Designing a minibinder against the large ribosomal subunit protein eL22

The target, eL22, has the sequence: PDSCNDTCTCLLLLEQFLQERIKVNGKAGNLGGGVVSIERSKSKIAVNSEVPFSKRYLKYLTKKYLKKNNLRDWLRVVANTKESYELRYFQINQDEEEEEDED

The starting binder, 86 residues long, is: SDEDWLQALREMIQMMYGGLSSREIDRLVARAADDVVRILVDDSLSRSDKVRLLMRVLRRVLRNVPGFSLDDAEEIADFLVDEAEN

A model of the two together, with the target as the first chain:
Amino acid sequence: PDSCNDTCTCLLLLEQFLQERIKVNGKAGNLGGGVVSIERSKSKIAVNSEVPFSKRYLKYLTKKYLKKNNLRDWLRVVANTKESYELRYFQINQDEEEEEDED
Amino acid sequence: SDEDWLQALREMIQMMYGGLSSREIDRLVARAADDVVRILVDDSLSRSDKVRLLMRVLRRVLRNVPGFSLDDAEEIADFLVDEAEN
């Protein structure tokens, strides 16, 4: 569907933005030579790190990307551990309405 | 809170300049702490003034850190103001 393709493109560009902007060991653009890894799927981005990674920093960069591209804030940062995060697409308005209806 | 803001600063420095030891990071945060808190709590300052003043503090504190650039000072300052406003 068209919405999936637009979402996939948005996540692809976000992946590129994160690869370029995350600064590790004094250098941006190389993810610390492998200290941080970013994996993208159709609906989410996984960020894994060999060292503790700041959730605050990841949220900040994600919001900056969305604002720069005039996109709605439809991504959420979910911490699996201090070293592992997912940026997940979700439709806040629809998901919240469905949850309320289920109750 | 003041401690949350300084913890956020510590996390940014640790992330961006991973070659620094914990002691070096703590010293850098300590050198910036009073000025960072004073600027962030000052309701008479506009957002842009806070960022500008924080950039001056961060440049002074971080200028000898390998890999530091003025773009870093702006990014850290912008980040700190966002944390204080939220």
């Amino acid at each position: 569907p068209d919405s999936c393709n637009d979402t996939c493109t948005c996540l692809l560009l976000l992946e590129q933005f994160l690869q370029e902007r995350i600064k590790v060991n004094g250098k941006a653009g190389n993810l610390g030579g492998g200290v941080v890894s970013i994996e993208r799927s159709k609906s989410k981005i996984a960020v894994n790190s060999e060292v503790p990674f700041s959730k605050r920093y990841l949220k900040y960069l994600t919001k900056k990307y969305l604002k720069k591209n005039n996109l709605r804030d439809w991504l959420r940062v979910v911490a699996n551990t201090k070293e592992s995060y997912e940026l997940r697409y979700f439709q806040i308005n629809q998901d919240e309405e469905e949850e309320e209806d289920e109750d | 809170s003041d401690e949350d803001w300084l913890q956020a600063l510590r996390e940014m420095i640790q992330m961006m300049y991973g070659g620094l030891s914990s002691r070096e990071i703590d010293r850098l945060v300590a050198r910036a702490a009073d000025d960072v808190v004073r600027i962030l709590v000052d309701d008479s300052l506009s957002r842009s003034d806070k960022v500008r003043l924080l950039m001056r503090v961060l440049r002074r504190v971080l200028r000898n850190v390998p890999g530091f650039s003025l773009d870093d000072a702006e990014e850290i300052a912008d980040f700190l103001v966002d944390e204080a406003e939220n």

The site on eL22 combines a helical face (Arg56, Tyr57, Lys59, Tyr60, Lys63, Lys64) with two loop segments, Lys23 to Gly26 and Pro52 to Ser54. It is rich in positive charge and aromatic rings, and the binder meets it mainly with helices 1 and 4. The structures and binding effects described here may be plausible, but all are computed and none is measured. Each step is compared with the baseline, the best design up to that point.

Step 1 combines p.Glu11Lys and p.Met15Asn in helix 1 with p.Asp72Val and p.Asp78Glu in helix 4. Glu11 hydrogen-bonds to target Ser54 and forms a salt bridge with Arg56, while Met15 rests on target Phe53 and Tyr57. Asp72 pairs with target Lys23, and Asp78 hydrogen-bonds to target Tyr60. Predicted affinity falls sharply, and the variant is dropped. No reliable binding mode emerges. Removing acids from a basic site and putting lysine beside an arginine are plausible causes, though the replacements cannot be separated.

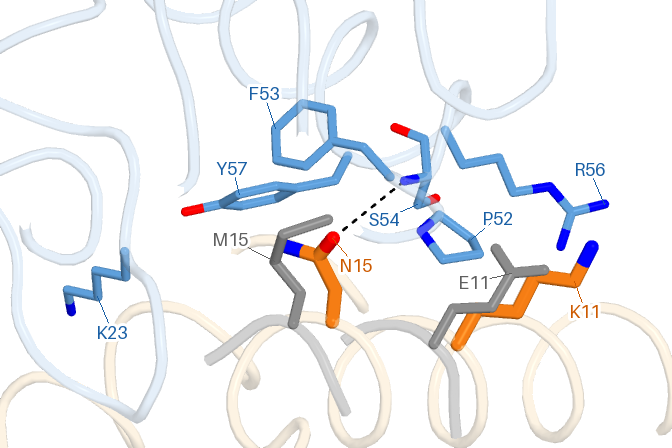
The p.Met15Asn and p.Glu11Lys replacements near target Phe53, Ser54, Arg56 and Tyr57, with old side chains gray, new ones orange and target residues blue. Here and below, any dashes link polar atoms that lie close in one sampled model; a bond that most other predictions lack is treated as absent in the text.

Step 2 makes p.Gly19Ser in a binder loop, where the glycine only grazes target Asn25. Predicted binding is essentially unchanged, so Gly19 stays. Serine is just as marginal a contact.

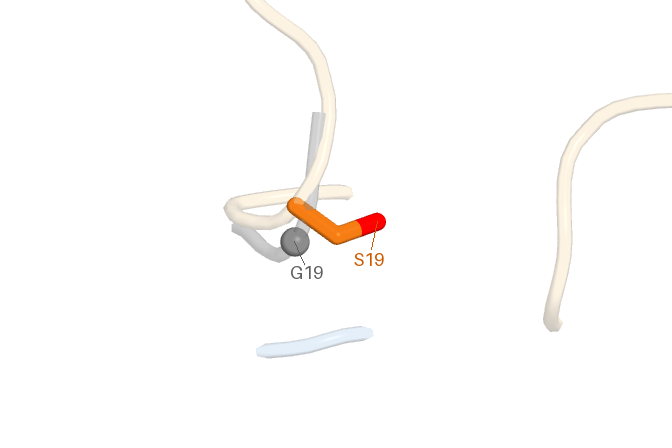
The p.Gly19Ser replacement, with no target residue near enough to draw.

Step 3 brings together p.Glu11Ser, p.Asp72Thr, p.Phe79Ala and p.Asp82Glu. Besides the salt bridges of Glu11 and Asp72, this involves helix 4's Phe79, which lies against target Arg56 and Tyr60, and Asp82, which brushes Tyr60. The variant is a much poorer predicted binder and is set aside. It cannot be placed on the target with confidence, perhaps because charge pairing and aromatic packing are stripped away together.

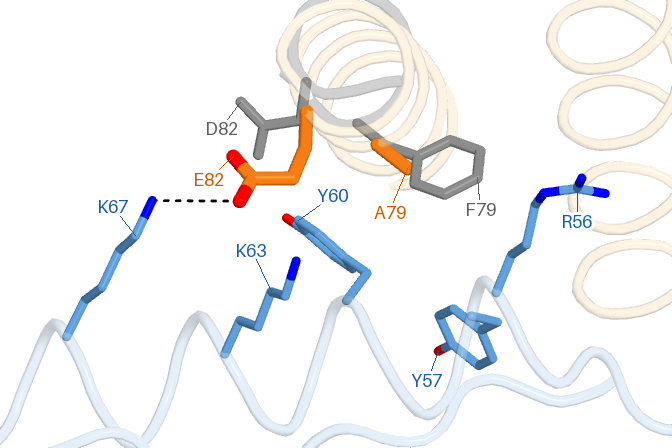
The p.Phe79Ala and p.Asp82Glu replacements, with target Arg56, Tyr57, Tyr60 and Lys63.

Step 4 pairs p.Glu11Ala with p.Asp82Arg, changing the partner of target Ser54 and Arg56 and a light contact with target Tyr60. The predicted effect is strongly negative, and the baseline stands. Again the modelled complex is uncertain. Both replacements make the binder more positive opposite a positive surface, and either could be responsible.

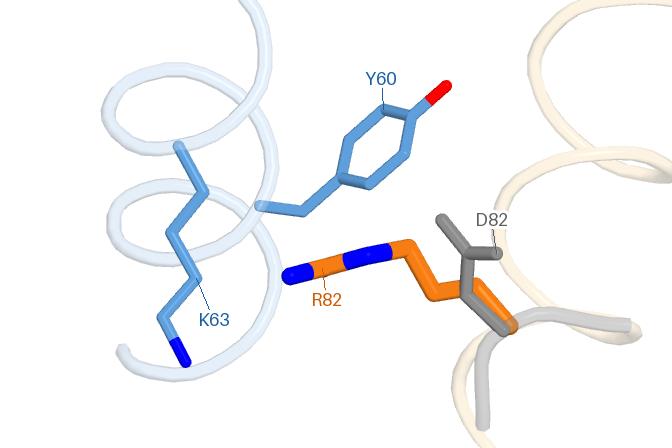
The p.Asp82Arg replacement near target Tyr60 and Lys63.

Step 5 tries p.Asp82Phe alone, at the aspartate that skims target Tyr60. This is a better predicted binder and becomes the baseline. Phe82 packs against target Lys59, Tyr60 and Lys63. Lysines have long hydrocarbon stems beneath their charges, and these, with the tyrosine ring, probably give phenylalanine a surface that the short aspartate cannot cover. Elsewhere, binder Met15 gains a backbone hydrogen bond with target Asn25, and binder Glu75 a salt bridge with target Lys64.

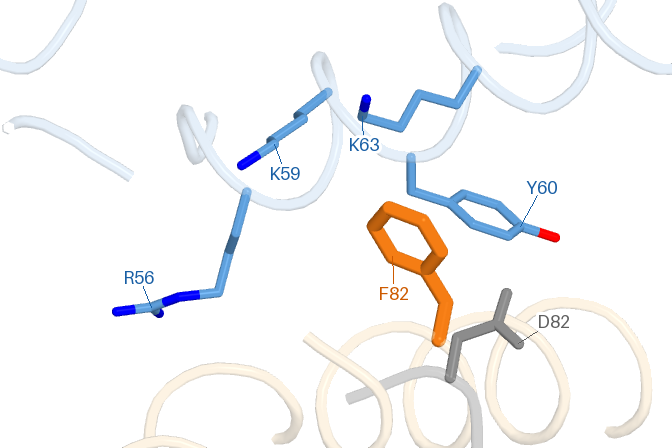
The p.Asp82Phe replacement among target Arg56, Lys59, Tyr60 and Lys63.

Step 6 introduces p.Pro66Lys at a loop position with no lasting target contact. Predicted affinity holds level, and the proline is kept. The lysine finds no steady partner either.

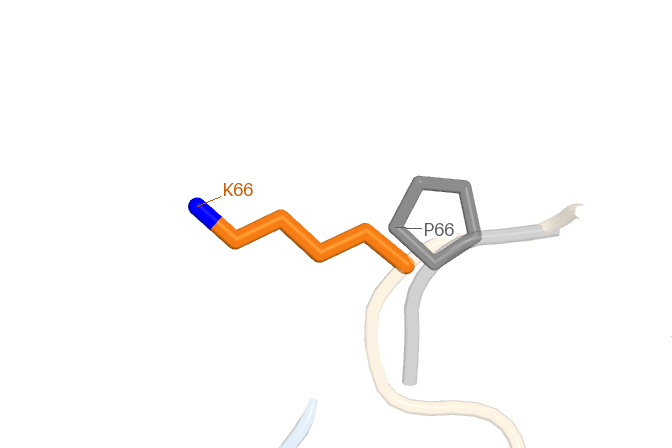
The p.Pro66Lys replacement, with no target residue within drawing range.

Step 7 is p.Gly67Tyr, at a loop glycine whose backbone hydrogen-bonds to target Lys23. The predicted effect is neutral, and the baseline does not move. Tyrosine keeps that bond and adds packing on target Gly26, but the extra contact apparently contributes little.

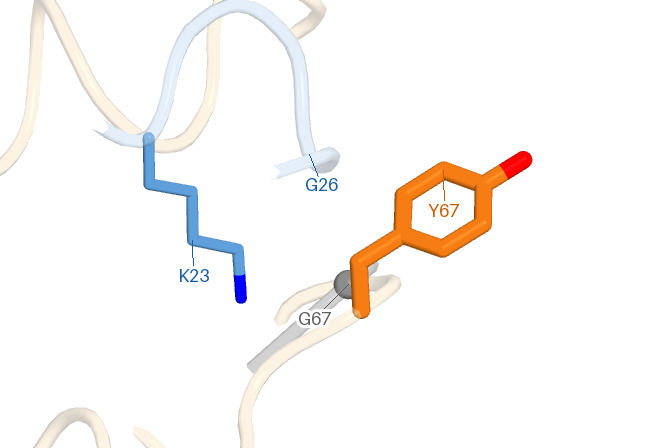
The p.Gly67Tyr replacement beside target Lys23 and Gly26.

Step 8 changes helix 1 and the following loop with p.Gln7Met, p.Met12Thr, p.Met16Asp and p.Tyr17Arg. Gln7 and Tyr17 lightly touch target Arg56 and Lys23, respectively. Met12 packs on target Tyr57, and Met16 leans on target Lys23 while bonding backbone to backbone with Asn25 and Gly26. The variant is predicted to bind far worse and is discarded. It has no dependable docked position. Trading the methionines for short polar residues may remove packing both at the interface and within the binder.

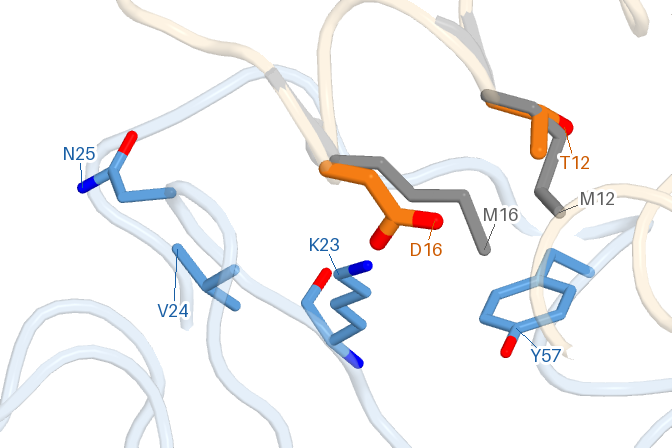
The p.Met16Asp and p.Met12Thr replacements, laid onto the earlier design's pose, with target Lys23, Val24, Asn25 and Tyr57.

Step 9 combines p.Met15Gln with p.Phe82Asp, which restores the starting residue. Met15 sits on target Phe53 and Tyr57 with a backbone bond to Asn25, and Phe82 covers target Lys59, Tyr60 and Lys63. Predicted affinity rises, and both replacements pass into the baseline. Gln15 keeps the aromatic packing and adds a hydrogen bond to the backbone of target Ser54, while Asp82 is again barely in contact. Binder Glu75 shifts from target Arg21 and Tyr57 toward Tyr60. This design differs from the start only at position 15, so glutamine accounts for its advantage over the start, probably by packing like methionine while offering an amide to the target's main chain.

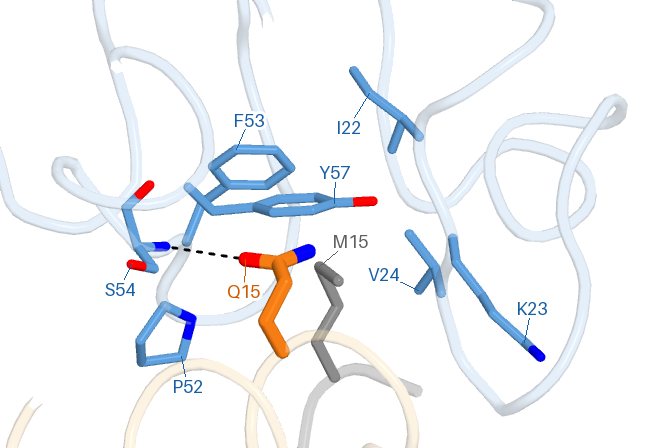
The p.Met15Gln replacement, with target Lys23, Val24, Phe53, Ser54 and Tyr57.

Step 10 tests p.Gln15Phe, at the glutamine that lies on target Phe53 and Tyr57 and bonds to the Ser54 backbone. The result is a far poorer predicted binder, so Gln15 remains. Phenylalanine reaches target Ile22 and Val24 as well as both rings, but the hydrogen bond goes, as does the packing of binder Glu11 on target Arg56. The wider hydrophobic contact seems not to make up for a bulky ring with no polar tip.

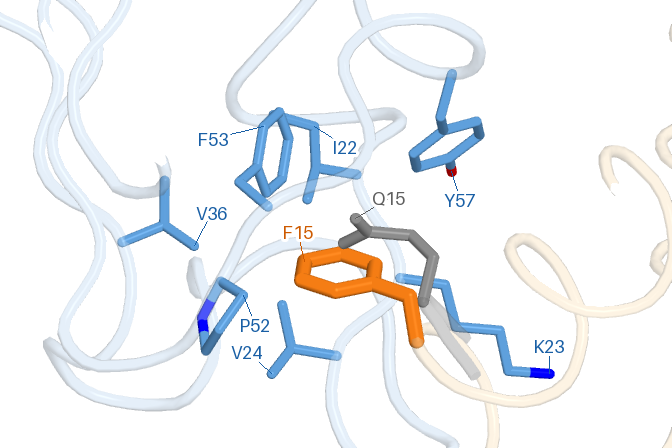
The p.Gln15Phe replacement among target Ile22, Val24, Phe53 and Tyr57.

Step 11 alters helix 4 with p.Asp72Asn, p.Phe79Met, p.Asp82Phe and p.Glu83Asp. Asp72 is salt-bridged to target Lys23, and Phe79 packs on target Arg56 and Tyr60. Asp82 and Glu83 only skim target Tyr60 and Arg56, respectively. The predicted effect is positive, and the whole set is carried forward. Asn72 hydrogen-bonds to target Lys23 and the Gly26 backbone and packs against both; unlike aspartate, its amide can donate as well as accept. Met79 and Phe82 rest on target Tyr60, Phe82 also meets Lys63, and Asp83 forms a salt bridge with Arg56. Binder Gln15 gains a bond to the target Lys23 backbone, while binder Gly67 loses its bond to that residue. Phe82 helps alone in step 5, but the credit here cannot be divided.

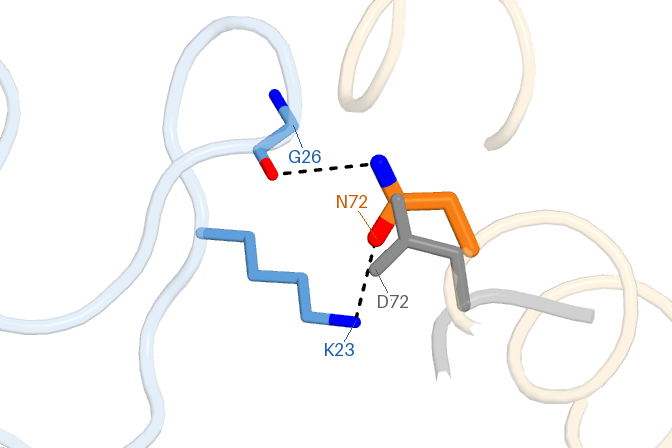
The p.Asp72Asn replacement next to target Lys23 and Gly26.

Step 12 joins p.Gln7Tyr to p.Asp83Ile. Gln7 is at the fringe of target Arg56, and Asp83 makes a salt bridge with it. Predicted affinity falls, and neither is kept. Both new side chains merely graze the arginine, and binder Glu11 stops packing on it. The lost charge pair is the likeliest explanation, although the tyrosine may contribute.

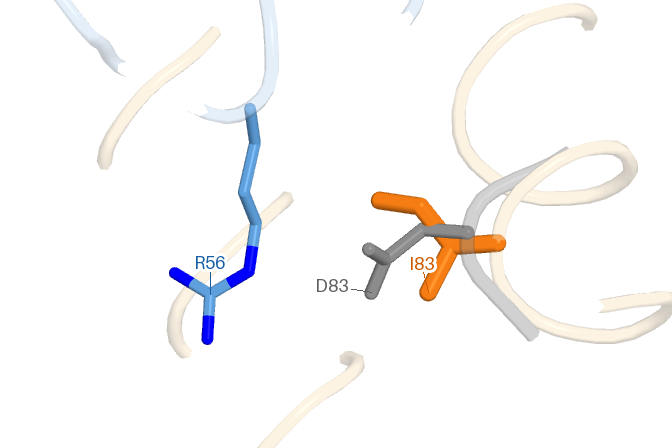
The p.Asp83Ile replacement near target Arg56.

Step 13 makes p.Asp71Glu in helix 4, where the aspartate scarcely reaches target Lys23. The variant is predicted to bind about as well as the baseline, which is retained. The longer glutamate does form a salt bridge with Lys23. It may add little because other binder residues already engage that lysine.

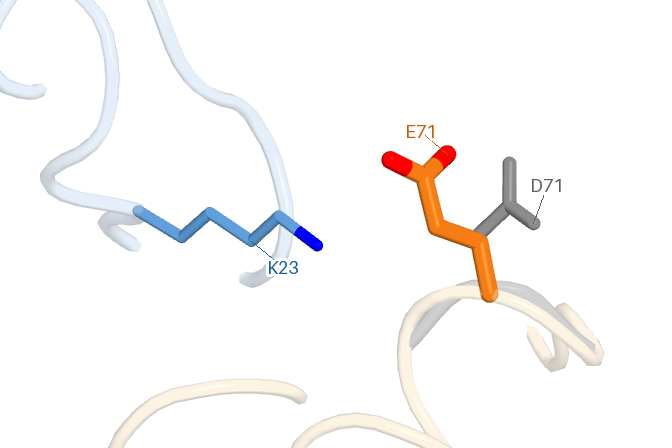
The p.Asp71Glu replacement and target Lys23.

Step 14 couples p.Met12Tyr with p.Asn72Ser. Met12 packs on target Tyr57, and Asn72 bonds to and packs against target Lys23 and Gly26. This variant is predicted to bind worse and is not adopted. Tyr12 lies on target Arg56 instead, leaving binder Met16 and Met79 to take up Tyr57, and Ser72 hardly touches its former partners. Binder Gln15 and Met16 also lose contacts with target Asn25 and Gly26. Serine may be too short to hold this loop, or tyrosine may displace helix 1.

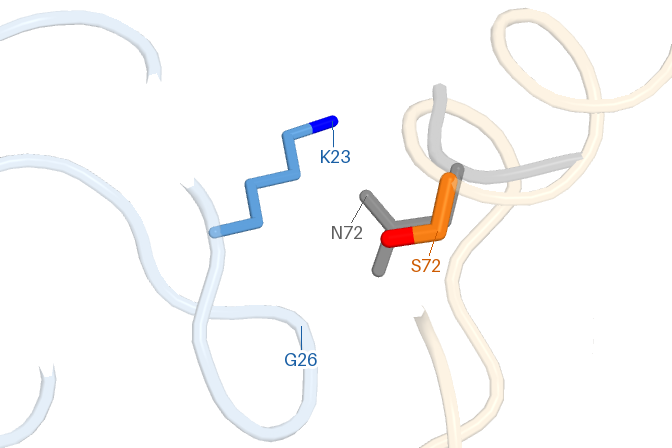
The p.Asn72Ser replacement beside target Lys23 and Gly26.

Step 15 is p.Gln15His. The glutamine now bonds to the backbones of target Lys23, Asn25 and Ser54 and packs on Phe53 and Tyr57. Predicted affinity falls steeply, and glutamine stays. Histidine preserves most of these contacts and adds a backbone bond with target Gly26, but loses the one to Lys23. Binder Glu11 and Met16 stop packing on target Arg56 and Gly26, respectively. The contacts only partly explain so large a drop. Taken with phenylalanine, the result suggests that a rigid ring fits here less well than a slender, flexible chain.

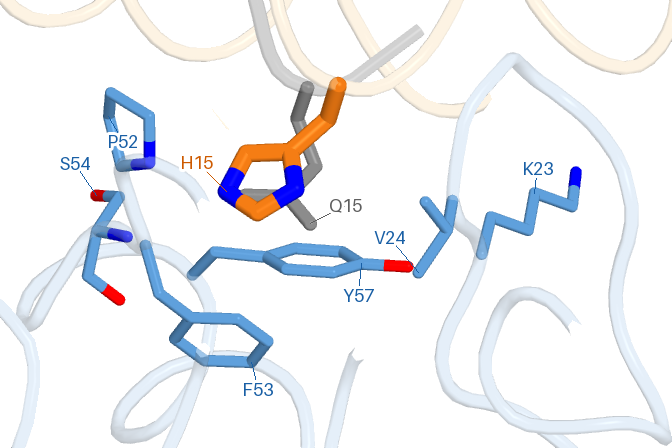
The p.Gln15His replacement, with target Lys23, Phe53, Ser54 and Tyr57.

Step 16 combines p.Gly19Glu with p.Asp71Glu, at residues that brush target Asn25 and Lys23, respectively. There is no appreciable change in predicted binding, and the baseline carries on. Glu19 remains peripheral and Glu71 again pairs with Lys23, suggesting that extra acids at the rim bring little.

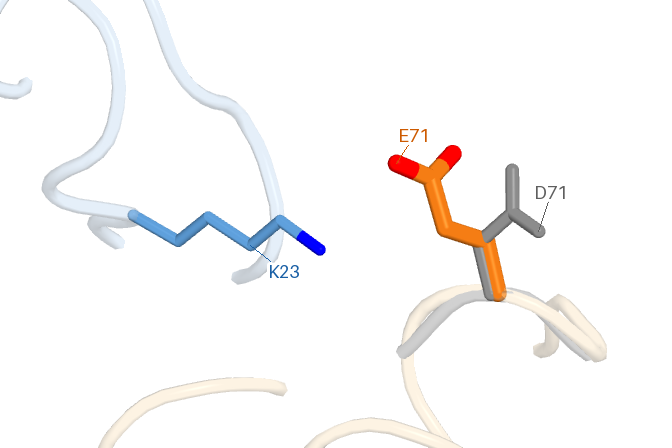
The p.Asp71Glu replacement, shown with target Lys23.

Step 17 applies p.Glu11Asp, p.Gln14Leu, p.Asp71Ala and p.Met79Glu. Glu11 engages target Ser54 and Arg56, and helix 1's Gln14 rests on target Pro52. Asp71 is near target Lys23, and Met79 packs on target Tyr60. The predicted effect is heavily negative, and the set is rejected. The complex has no well-defined arrangement. Aspartate may be too short for Glu11's role, and a charge at 79 may spoil the packing on the tyrosine, but neither is tested alone.

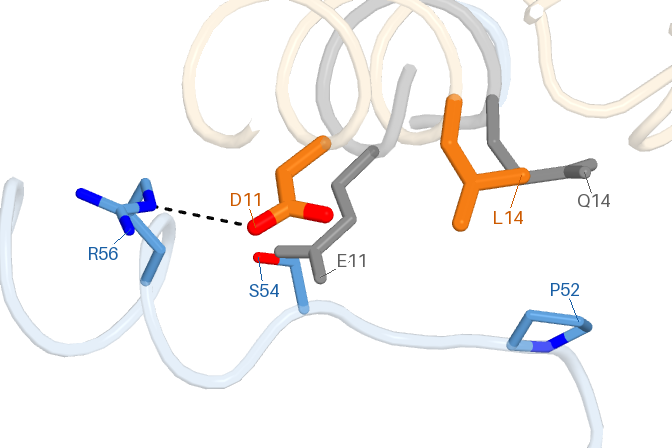
The p.Glu11Asp and p.Gln14Leu replacements near target Pro52, Ser54 and Arg56.

Step 18 makes p.Val37Ile in helix 2 and p.Arg47His in helix 3. Val37 has no persistent target contact, while Arg47 lies close to the like charge of target Lys67. Predicted affinity is much the same, and neither is adopted. Neither new residue makes steady contact, so any repulsion relieved is probably minor.

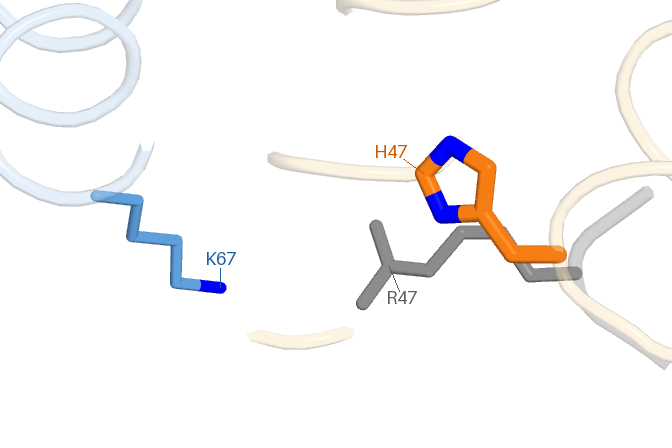
The p.Arg47His replacement and target Lys67.

The best design overall is the baseline from step 11, carrying p.Met15Gln, p.Asp72Asn, p.Phe79Met, p.Asp82Phe and p.Glu83Asp. It is a far better predicted binder than the start, and its interface is modelled with confidence.

Its sequence is: SDEDWLQALREMIQQMYGGLSSREIDRLVARAADDVVRILVDDSLSRSDKVRLLMRVLRRVLRNVPGFSLDNAEEIADMLVFDAEN

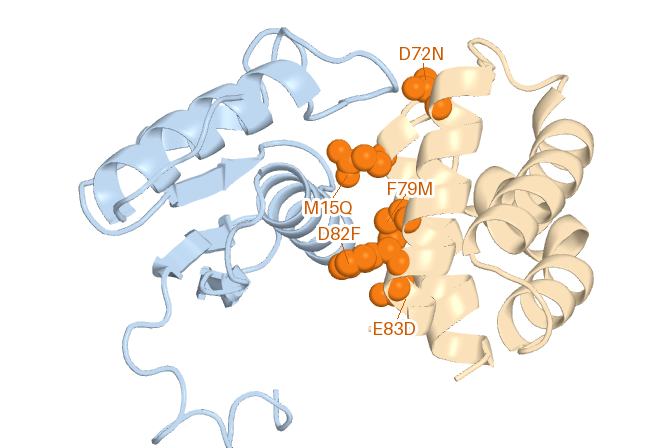
The final complex, with the target pale blue, the binder pale orange and side chains that differ from the start as orange spheres.

On helix 1, the predictions favor glutamine at 15, lying on target Phe53 and Tyr57 while hydrogen-bonding to the nearby backbone; phenylalanine and histidine there are costly. They also favor keeping Glu11 against target Ser54 and Arg56, and the methionines at 12 and 16 against target Tyr57 and the Lys23 loop. Every variant lacking Glu11 loses its predicted binding mode, though the evidence for these three positions comes only from combined replacements.

On helix 4, the predictions favor hydrophobic cover for target Tyr60 and Lys63, most clearly phenylalanine at 82, with methionine alongside at 79. Asparagine at 72 suits target Lys23 and Gly26, and an acid at 83 suits target Arg56, though neither is isolated. Binder Glu75 and Asp78 complete the modelled interface, pairing with target Lys23 and Lys64 and packing on Tyr60. The predictions argue against stripping acids from around Arg56, against added positive charge facing the site, and against shrinking the packing residues. The replacements tried at 19, 37, 47, 66, 67 and 71 make little predicted difference, even when they add a contact.